Antibody binding to a helical face of an ANTAR domain

A lysine on one of the target's helices is the most distinctive residue of this site: in the starting model, the antibody's light chain surrounds it with aromatic rings, a hydroxyl and an acid. The target is a bacterial ANTAR domain-containing protein, and the binder is an antibody Fv.

Target sequence: AALLEFTAVAARAVTLSVKLQAQSEKSADLAAALESRTAIDLAAGVIMAQTGCNQEQAVDILVKASNNRNEKLRDVALSVLERFNGTTPATHFDTPS

Starting heavy and light chains: VH: QVQLQQSGAELVRAGSSVKMSCKASGYSFTVNDINWVKQRPGQGLEWIGYIYPEDGDTSYNEKFKGKTTLTVDRSSSTAYMQLRSLTSEDAAVYFCARLIGIGKDDTIVFMDSWGQGTTLTVSS VL: DIQMTQTTSSLSASLGDRVTISCRASQDISDDLNWYQQKPDGTVKLLIYYASFLQSGVPSRFSGSGSGTDYSLTISNLEHEDIATYFCQQTYSLPFTFGGGTKLEIK

The predicted pose of the binder on its target:
């Protein structure tokens, strides 16, 4: 009786822990998705300012670059935004492949 | 309006040096590379190199290392190209051009504004 | 170095025609290809960047296409102002290299 009660309590505790971790992971995934959309929108705005193109054309540039480099669209967008985080991103052309 | 105004035509003796200029206006000079391009009569275009005005960092086509030196004066928004030990092969039109780079590592680049060119003639 | 080849050095066409100028790279350049126009007075301007994107202020009768090693510039409805030499340029790797140019004349 005591062993069966201990086992039942332990099983419920494990179940609760798994559910809490899954919900935390879902919340982190949603936050990451929102950050990716924001980065893409901001990067499109930067490209519009650099080139004078419209938003659709700016997104097309990001998508084409993502496909050509086999990189996630978010990572291409972050590369565009990182130009504002430093003083030299546009001057160091290098093809290390 | 972006403009790159290049210095006037040069007639220079073989064996000597020349320094030509490219004055930029209409944009923030330090945020884009300045490229230099050579065009000999009856021939196509050759990329010489670029310079980043913010820190003076350069990249040269190997063919022009030792022949050329790229510099900038940030206070006057002017890029310079010096050619040394001139020969008849150096007689050409030389262009400066602004390079637009999309992405921190120059993922996509193109020369969106060009100077009018400087003609160099080399005499014996 | 990546070699860029424009096999047609001179091209003659009539007003209103559509012409296509070809450019071939010695290796895949992943759309890192630009097109420039040099007018008879020597002035140079950008037409197309990243293989197919039209520079701001360039008429929509200009378009770029292609991929890999084979790229094209198409000019629809030719006008007198299109008399020029057209250069492709790769930016995939240093040194940047240009095609030999295609001179367009209107007969």
């Amino acid at each position: 009786a005591a062993l069966l009660e201990f086992t039942a309590v332990a099983a419920r505790a494990v179940t609760l822990s798994v559910k809490l971790q899954a919900q935390s992971e879902k919340s982190a995934d949603l936050a990451a998705a929102l950050e990716s959309r924001t980065a893409i929108d901001l990067a499109a705005g930067v490209i519009m300012a650099q080139t004078g193109c419209n938003q659709e054309q700016a997104v097309d540039i990001l998508v084409k670059a993502s496909n050509n480099r086999n990189e996630k669209l978010r990572d291409v967008a972050l590369s565009v935004l990182e130009r504002f985080n430093g003083t030299t991103p546009a001057t160091h052309f290098d093809t290390p492949s | 309006q972006v403009q790159l105004q290049q210095s006037g035509a040069e007639l220079v003796r073989a064996g000597s040096s020349v320094k030509m200029s490219c004055k930029a206006s209409g944009y923030s000079f330090t945020v884009n590379d300045i490229n230099w391009v050579k065009q000999r009569p009856g021939q196509g275009l050759e990329w010489i190199g670029y310079i980043y005005p913010e820190d003076g960092d350069t990249s040269y086509n190997e063919k022009f290392k030792g022949k050329t030196t790229l510099t900038v004066d940030r206070s006057s928004s002017t890029a310079y190209m010096q050619l040394r030990s001139l020969t008849s092969e150096d007689a050409a039109v030389y262009f400066c051009a602004r390079l637009i780079g999309i992405g921190k590592d120059d993922t996509i680049v193109f020369m969106d504004s060009w100077g009018q060119g400087t003609t160099l003639t080399v005499s014996s | 170095d990546i070699q860029m080849t424009q096999t047609t050095s001179s091209l003659s066409a009539s007003l209103g025609d559509r012409v296509t100028i070809s450019c071939r790279a010695s290796q895949d350049i992943s759309d890192d290809l630009n097109w420039y126009q040099q007018k008879p007075d020597g002035t140079v301007k950008l037409l197309i960047y990243y293989a197919s994107f039209l520079q701001s202020g360039v008429p929509s009768r200009f378009s770029g296409s292609g991929s890999g090693t084979d790229y094209s510039l198409t000019i629809s409805n030719l006008e007198h102002e299109d008399i020029a030499t057209y250069f492709c340029q790769q930016t995939y790797s240093l040194p940047f290299t240009f095609g030999g140019g295609t001179k367009l004349e209107i007969k």

All structures and binding effects here are computed estimates that only experiments could confirm. Numbering is sequential along each chain, rather than by an antibody scheme. Binder residues are marked heavy or light, and all others belong to the target.

At the start, the light chain covers that lysine, Lys64, and its neighbours Asp60, Ile61, Ala65 and Asn68. The heavy chain's CDR-H3 loop reaches Ile47, Gln50, Arg69, Ser79, Glu82 and Arg83. Each step is compared with the running best, initially this design.

Heavy K104A with light S52D: predicted binding improves over the running best. In CDR-H3, heavy Ala104 gives up the lysine's salt bridge to Glu82, but still lies against that residue and keeps the backbone hydrogen bonds to Ser79. In CDR-L2, light Asp52 turns a hydrogen bond with Lys64 into a salt bridge. The new charge pair may be worth more than the old, though the two changes are not tested apart. Both are carried forward.

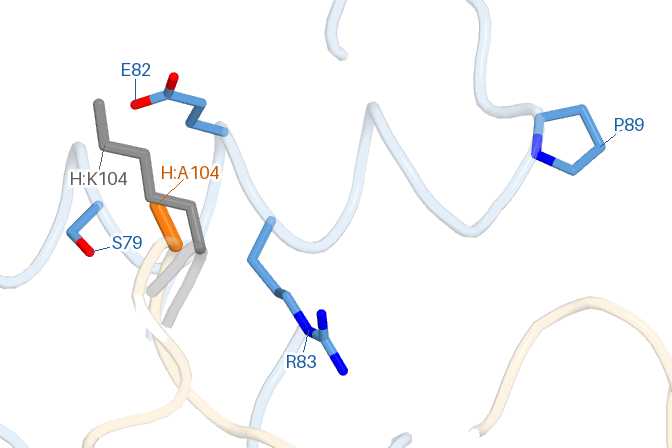
Heavy K104A near Ser79, Glu82 and Arg83, with the old side chain gray, the new one orange and target residues blue. Only one of the repeated predictions is pictured each time, with dashes for its possible hydrogen bonds; the discussion ignores those that don't recur across predictions.

The next step makes heavy G101Q/V109A and light Y92G. What follows for predicted binding is enhancement. Heavy Gln101 keeps the glycine's backbone hydrogen bond to Gln50, while heavy 109 and light 92 have no steady target contact before or after. The pose shifts: heavy Ile100 settles against Gln50, and heavy Ile102 and light Tyr50 against Ile61, while heavy Asp106 loses a salt bridge to Arg83 and heavy Thr107 eases away from Arg69. The benefit may come from this reseating, and all three changes stay.

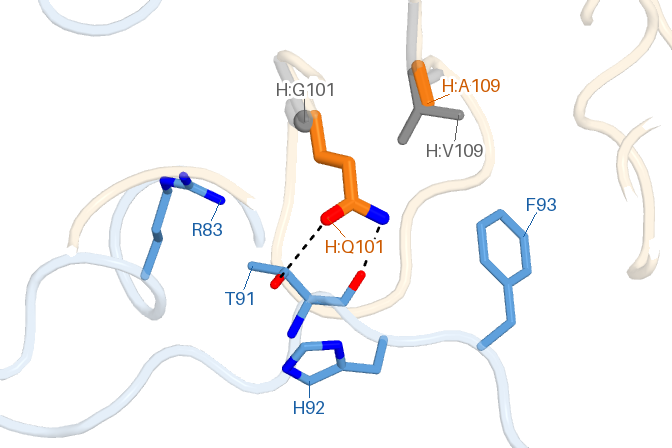
Heavy G101Q/V109A near Arg83, Thr91 and His92, with the old binder laid onto the new pose.

If the binder is changed by light Y50N/T91V, it is expected to bind far less strongly. Light Tyr50, in CDR-L2, lies across Ile61, Lys64 and Ala65 and hydrogen-bonds to Lys64, Ala65 and Asn68, whereas light Thr91 has no steady contact. The variant cannot be placed reliably on the target. Asparagine can hydrogen-bond but lacks the ring's breadth and reach, making it the likelier cause. The running best stands.

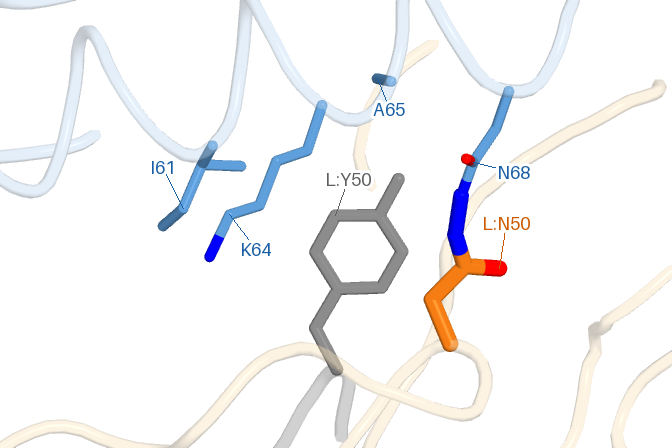
Light Y50N beside Ile61, Lys64, Ala65 and Asn68.

Heavy D33P/T107P with light S30I is worth a look, because it improves predicted binding. In CDR-L1, light Ile30 rests against Asn68, which the serine only grazed. Heavy Pro107 brushes Arg69 and Arg83, and its neighbour heavy Asp106 gains a backbone hydrogen bond to Arg69. Heavy 33 stays out of steady contact, and the packing gained earlier at Gln50 and Ile61 recedes. Better cover of Asn68 and a stiffer CDR-H3 are both plausible reasons. The three changes join the running best.

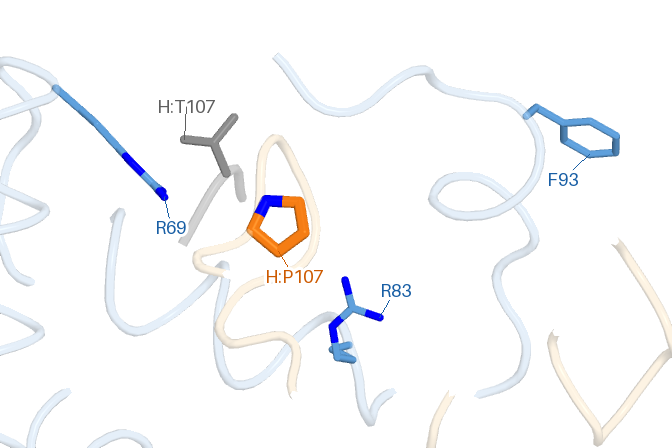
Heavy T107P near Arg69, Arg83 and Phe93.

Heavy D57F with light D31N/L94M: predicted binding deteriorates. Light Asp31, in CDR-L1, has a salt bridge to Lys64 and a hydrogen bond to Asn68; the neutral asparagine loses both and merely leans on Asn68. Heavy Phe57 meets His92 as the aspartate did, and light Met94 gains packing and a backbone hydrogen bond at Thr95. That gain apparently cannot repay the lost charge pair, and the set is dropped.

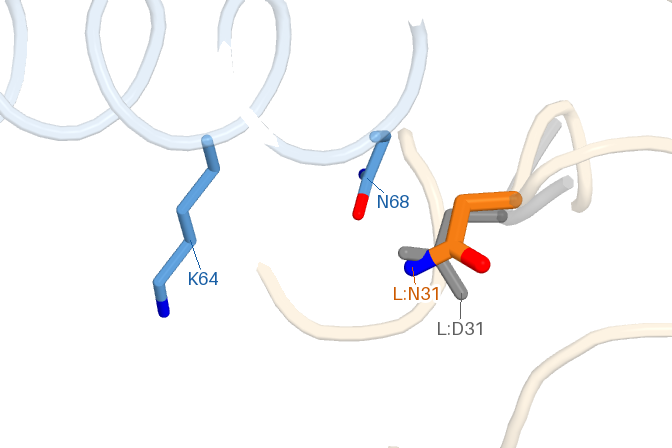
Light D31N beside Lys64 and Asn68.

The binder is next changed by heavy P107F and light Y49R. The predicted result is severe impairment. Heavy Phe107 reaches Ala65, Arg69 and Val76, and heavy Asp105 and Asp106 gain salt bridges to Arg69 and Arg83, though the backbone bond to Arg69 goes. Light Arg49, a framework residue, hydrogen-bonds to Thr51 but abandons the tyrosine's contact with Ile61. The many new contacts do not explain the outcome; uncovering hydrophobic Ile61 or loosening the loop might. Neither change is kept.

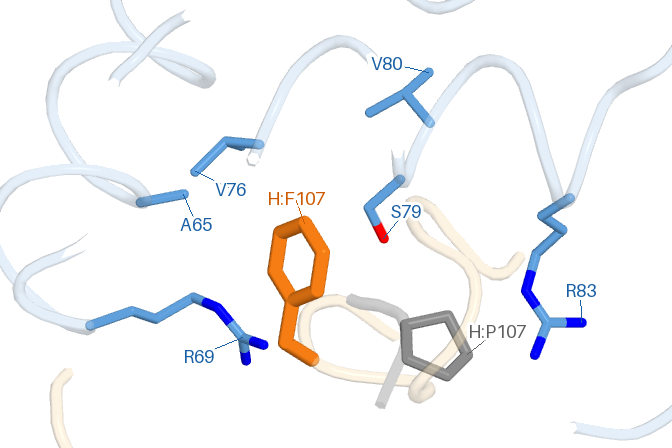
Heavy P107F among Ala65, Arg69, Val76, Ser79, Val80 and Arg83.

With heavy Q101G/A104Y and light Y50N, the binder is expected to hold the target much more weakly. In the running best, heavy Gln101 lies against Arg83 and hydrogen-bonds to it, and heavy Ala104 sits close to Ser79 and Glu82. The variant removes the glutamine side chain, puts a bulky ring in the alanine's place and again takes light Tyr50 off its helix. No dependable pose emerges, so blame cannot be divided, and the set is discarded.

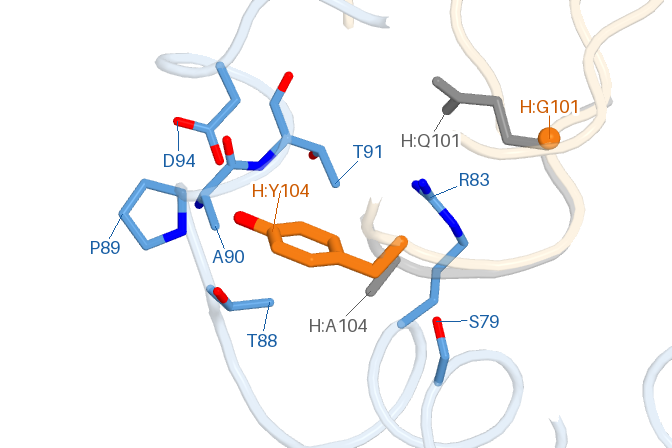
Heavy A104Y/Q101G near Ser79, Arg83 and Thr91, with the variant laid onto the earlier design's pose.

Light I30R/G92D/S93D deserves attention, because it leaves predicted binding about where it was. Light Arg30 trades packing against Asn68 for a backbone hydrogen bond and lies against Arg69, bringing like charges together. Neither new aspartate in CDR-L3 makes steady contact. Heavy Asp106 gains a salt bridge to Arg69 but nears the acidic Glu71, while light Asp31 loses its bond to Asn68 and light Phe53 its contact with Lys64. Gains and losses seem to cancel, and the running best is unchanged.

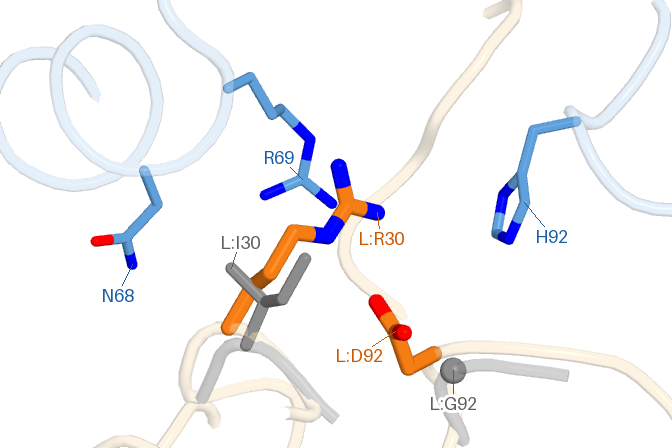
Light I30R/G92D near Asn68, Arg69 and His92.

Heavy Y52W with light Y50R/A51P: predicted binding deteriorates sharply. Heavy Tyr52, in CDR-H2, had rested on His92, and light Ala51 had just reached Lys64. The variant has no trustworthy pose, so reasons are conjecture. Arginine at light 50 would put positive charge beside Lys64, and the adjacent proline could distort CDR-L2. None of this is retained.

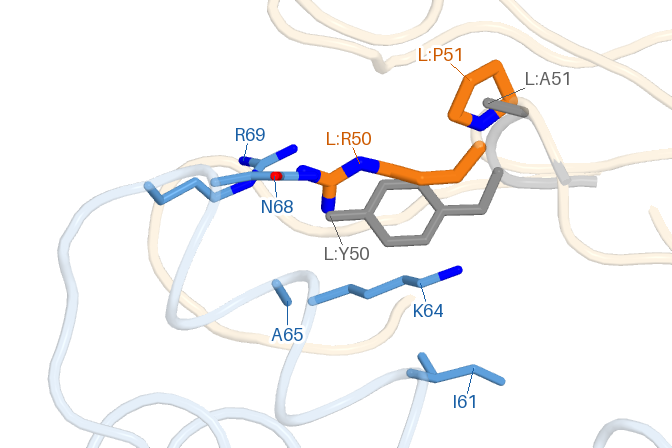
Light Y50R/A51P near Ile61, Lys64, Ala65, Asn68 and Arg69.

The following step makes heavy I108N and light F53I. What follows in the prediction is a large impairment, again without a reliable pose. Light Phe53, in CDR-L2, spans Asp60, Ile61 and Lys64, and a branched isoleucine probably cannot reproduce that flat cover. Heavy Ile108 only skims Ile61, Ala65 and Arg69, but making it polar could also matter. Both changes are set aside.

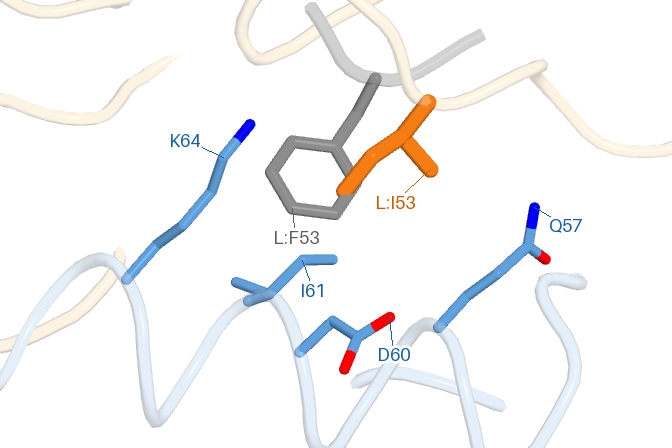
Light F53I beside Gln57, Asp60, Ile61 and Lys64.

If the binder takes heavy D57H and light F53L/L94V, it is predicted to bind less strongly. Light Leu53 keeps Ile61 but lets go of Asp60 and Lys64. Heavy His57 moves from His92 to a hydrogen bond with Asp94, light Val94 meets Phe93, and heavy Asp105 gains a backbone bond to Ser79. Together with the previous step, this suggests that light 53 needs a ring's shape as well as hydrophobicity. The running best stays.

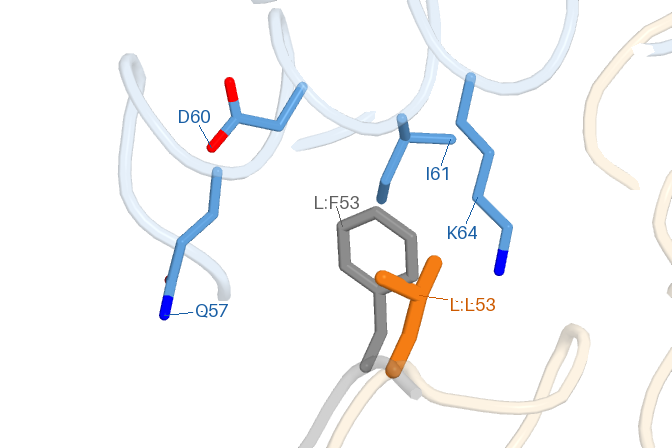
Light F53L beside Gln57, Asp60, Ile61 and Lys64.

Heavy D55H with light S56N is worth a look, because it hardly moves predicted binding. Heavy 55, in CDR-H2, exchanges a faint contact with His92 for equally faint ones with Thr88 and Pro89. Light Asn56, in CDR-L2, loses the serine's hydrogen bond to the Gly52 backbone and only grazes Thr51 and Gly52. These rim positions appear tolerant, but the changes are not adopted.

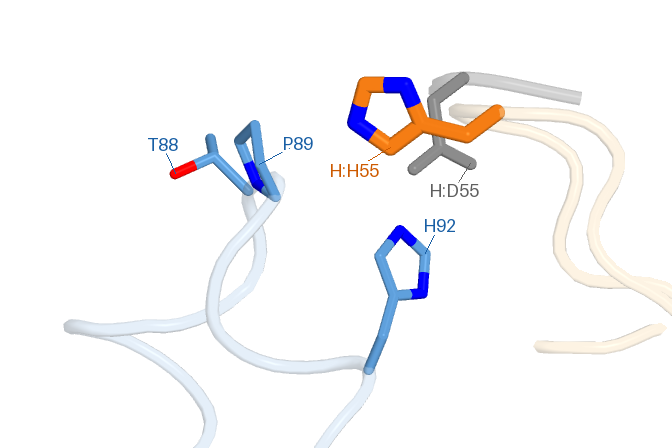
Heavy D55H near Thr88, Pro89 and His92.

Heavy Q101W/I102V with light S93H: predicted binding falls below the running best. Heavy Trp101 still lies against Arg83, with backbone hydrogen bonds to it and Gln50, and heavy Val102 still meets Ile47. Light 93 remains without steady contact. Although heavy Val31 gains a backbone bond to Arg83, heavy Gly103 loses its own, and heavy Tyr52 and Asp57 leave His92. The bulky indole may disturb the surrounding fit. The set is dropped.

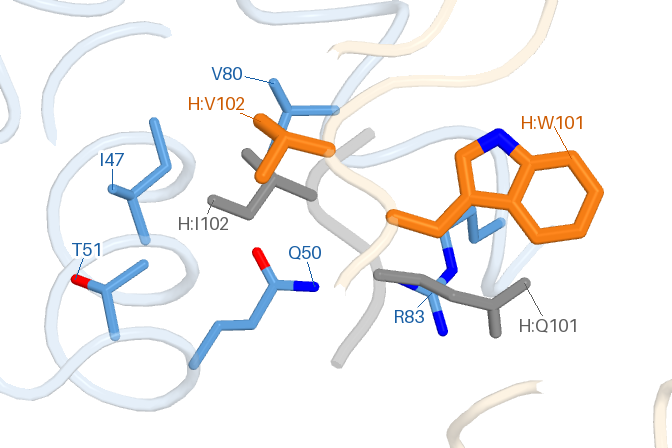
Heavy Q101W/I102V among Ile47, Gln50, Thr51, Val80 and Arg83.

Heavy Q101G/P107T and light D52S restore three starting residues. The predicted consequence is a large impairment. Heavy Gly101 bonds to Gln50 and Arg83 through its backbone but has no side chain to lay against Arg83. Heavy Thr107 hydrogen-bonds to Arg69, while heavy Asp106 loses its backbone bond there. Light Ser52 offers Lys64 a hydrogen bond in place of a salt bridge. This supports the three earlier changes as a group, and they remain.

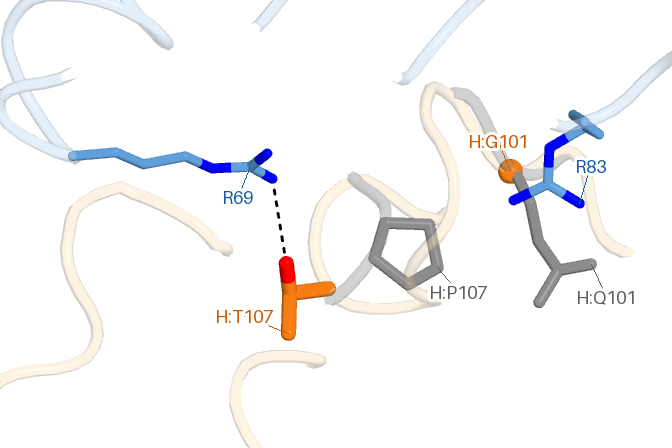
Heavy Q101G/P107T beside Arg69 and Arg83.

With heavy Y52D/A104L/D106G, the binder is expected to bind more weakly. The pose shifts, and heavy Leu104 touches Ser79 without the alanine's backbone hydrogen bonds or its contact with Glu82. Heavy Gly106 loses Arg69, and neither heavy Asp52 nor heavy Asp57 holds His92. Several supports vanish together, so the loss may well be shared. The running best is kept.

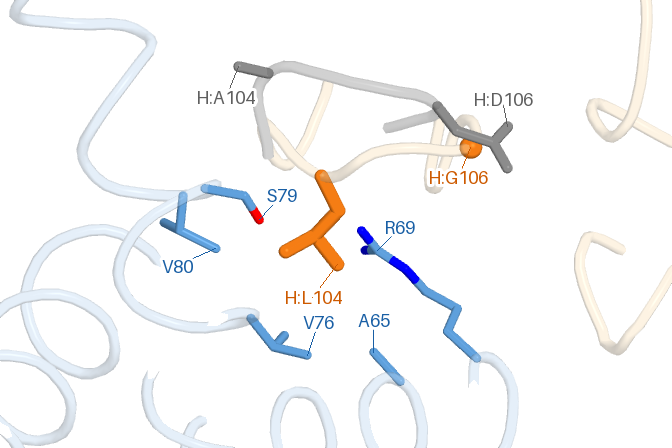
Heavy A104L/D106G near Arg69, Val76, Ser79 and Val80, with the old binder laid onto the new pose.

Heavy G103I with light Y49Q/Y50F merits a look, because it greatly impairs predicted binding. No convincing pose is found. Heavy Gly103 had bonded to Arg83 through its backbone, where isoleucine may not fit. Light Gln49 removes the ring over Ile61, and light Phe50 keeps a ring but lacks the hydroxyl that probably bonds to Asn68. Any of these could be responsible, and none is kept.

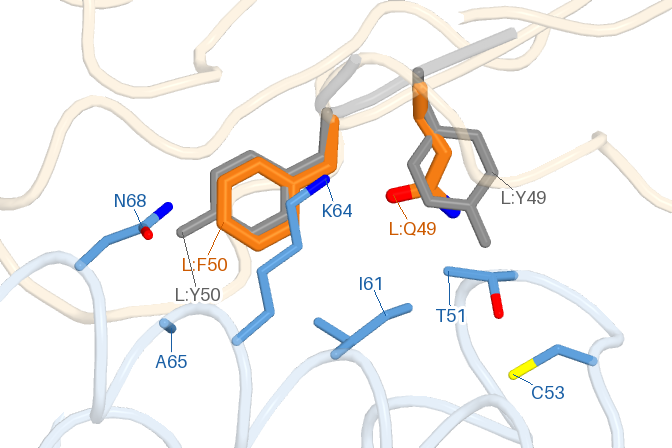
Light Y49Q/Y50F near Thr51, Ile61, Lys64, Ala65 and Asn68.

The best design overall is the one reached at the fourth step, carrying heavy D33P/G101Q/K104A/T107P/V109A and light S30I/S52D/Y92G. Its interface is modelled with confidence, and it is predicted to bind far better than the start.

Final sequences: VH: QVQLQQSGAELVRAGSSVKMSCKASGYSFTVNPINWVKQRPGQGLEWIGYIYPEDGDTSYNEKFKGKTTLTVDRSSSTAYMQLRSLTSEDAAVYFCARLIQIGADDPIAFMDSWGQGTTLTVSS VL: DIQMTQTTSSLSASLGDRVTISCRASQDIIDDLNWYQQKPDGTVKLLIYYADFLQSGVPSRFSGSGSGTDYSLTISNLEHEDIATYFCQQTGSLPFTFGGGTKLEIK

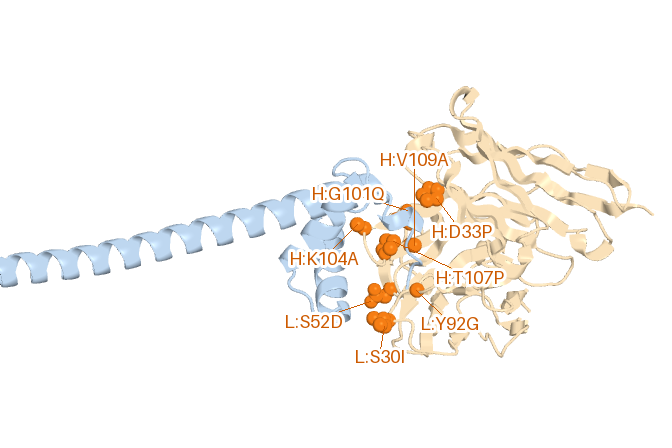
The whole final complex, target pale blue and binder pale orange, with side chains that differ from the start as orange spheres.

What does this target want? Since every step combines changes, the lessons for single positions are inferences. Around Lys64, the predictions favor acids at light 31 and 52, with rings covering the helix from Asp60 to Asn68: tyrosine at light 49 and 50, and phenylalanine at light 53. Isoleucine suits light 30 beside Asn68, though a set containing arginine there does about as well.

In the heavy chain, they favor glutamine at 101 against Arg83, a hydrophobic residue at 102 against Ile47, and small residues at 103 and 104, whose backbones bond to Arg83 and Ser79. Heavy Asp106 and Pro107 suit the approach to Arg69, and heavy Tyr52 and Asp57 hold His92. The predictions argue against neutralizing the acids near Lys64, replacing the light-chain rings or crowding CDR-H3 with bulky side chains, even when doing so adds contacts elsewhere.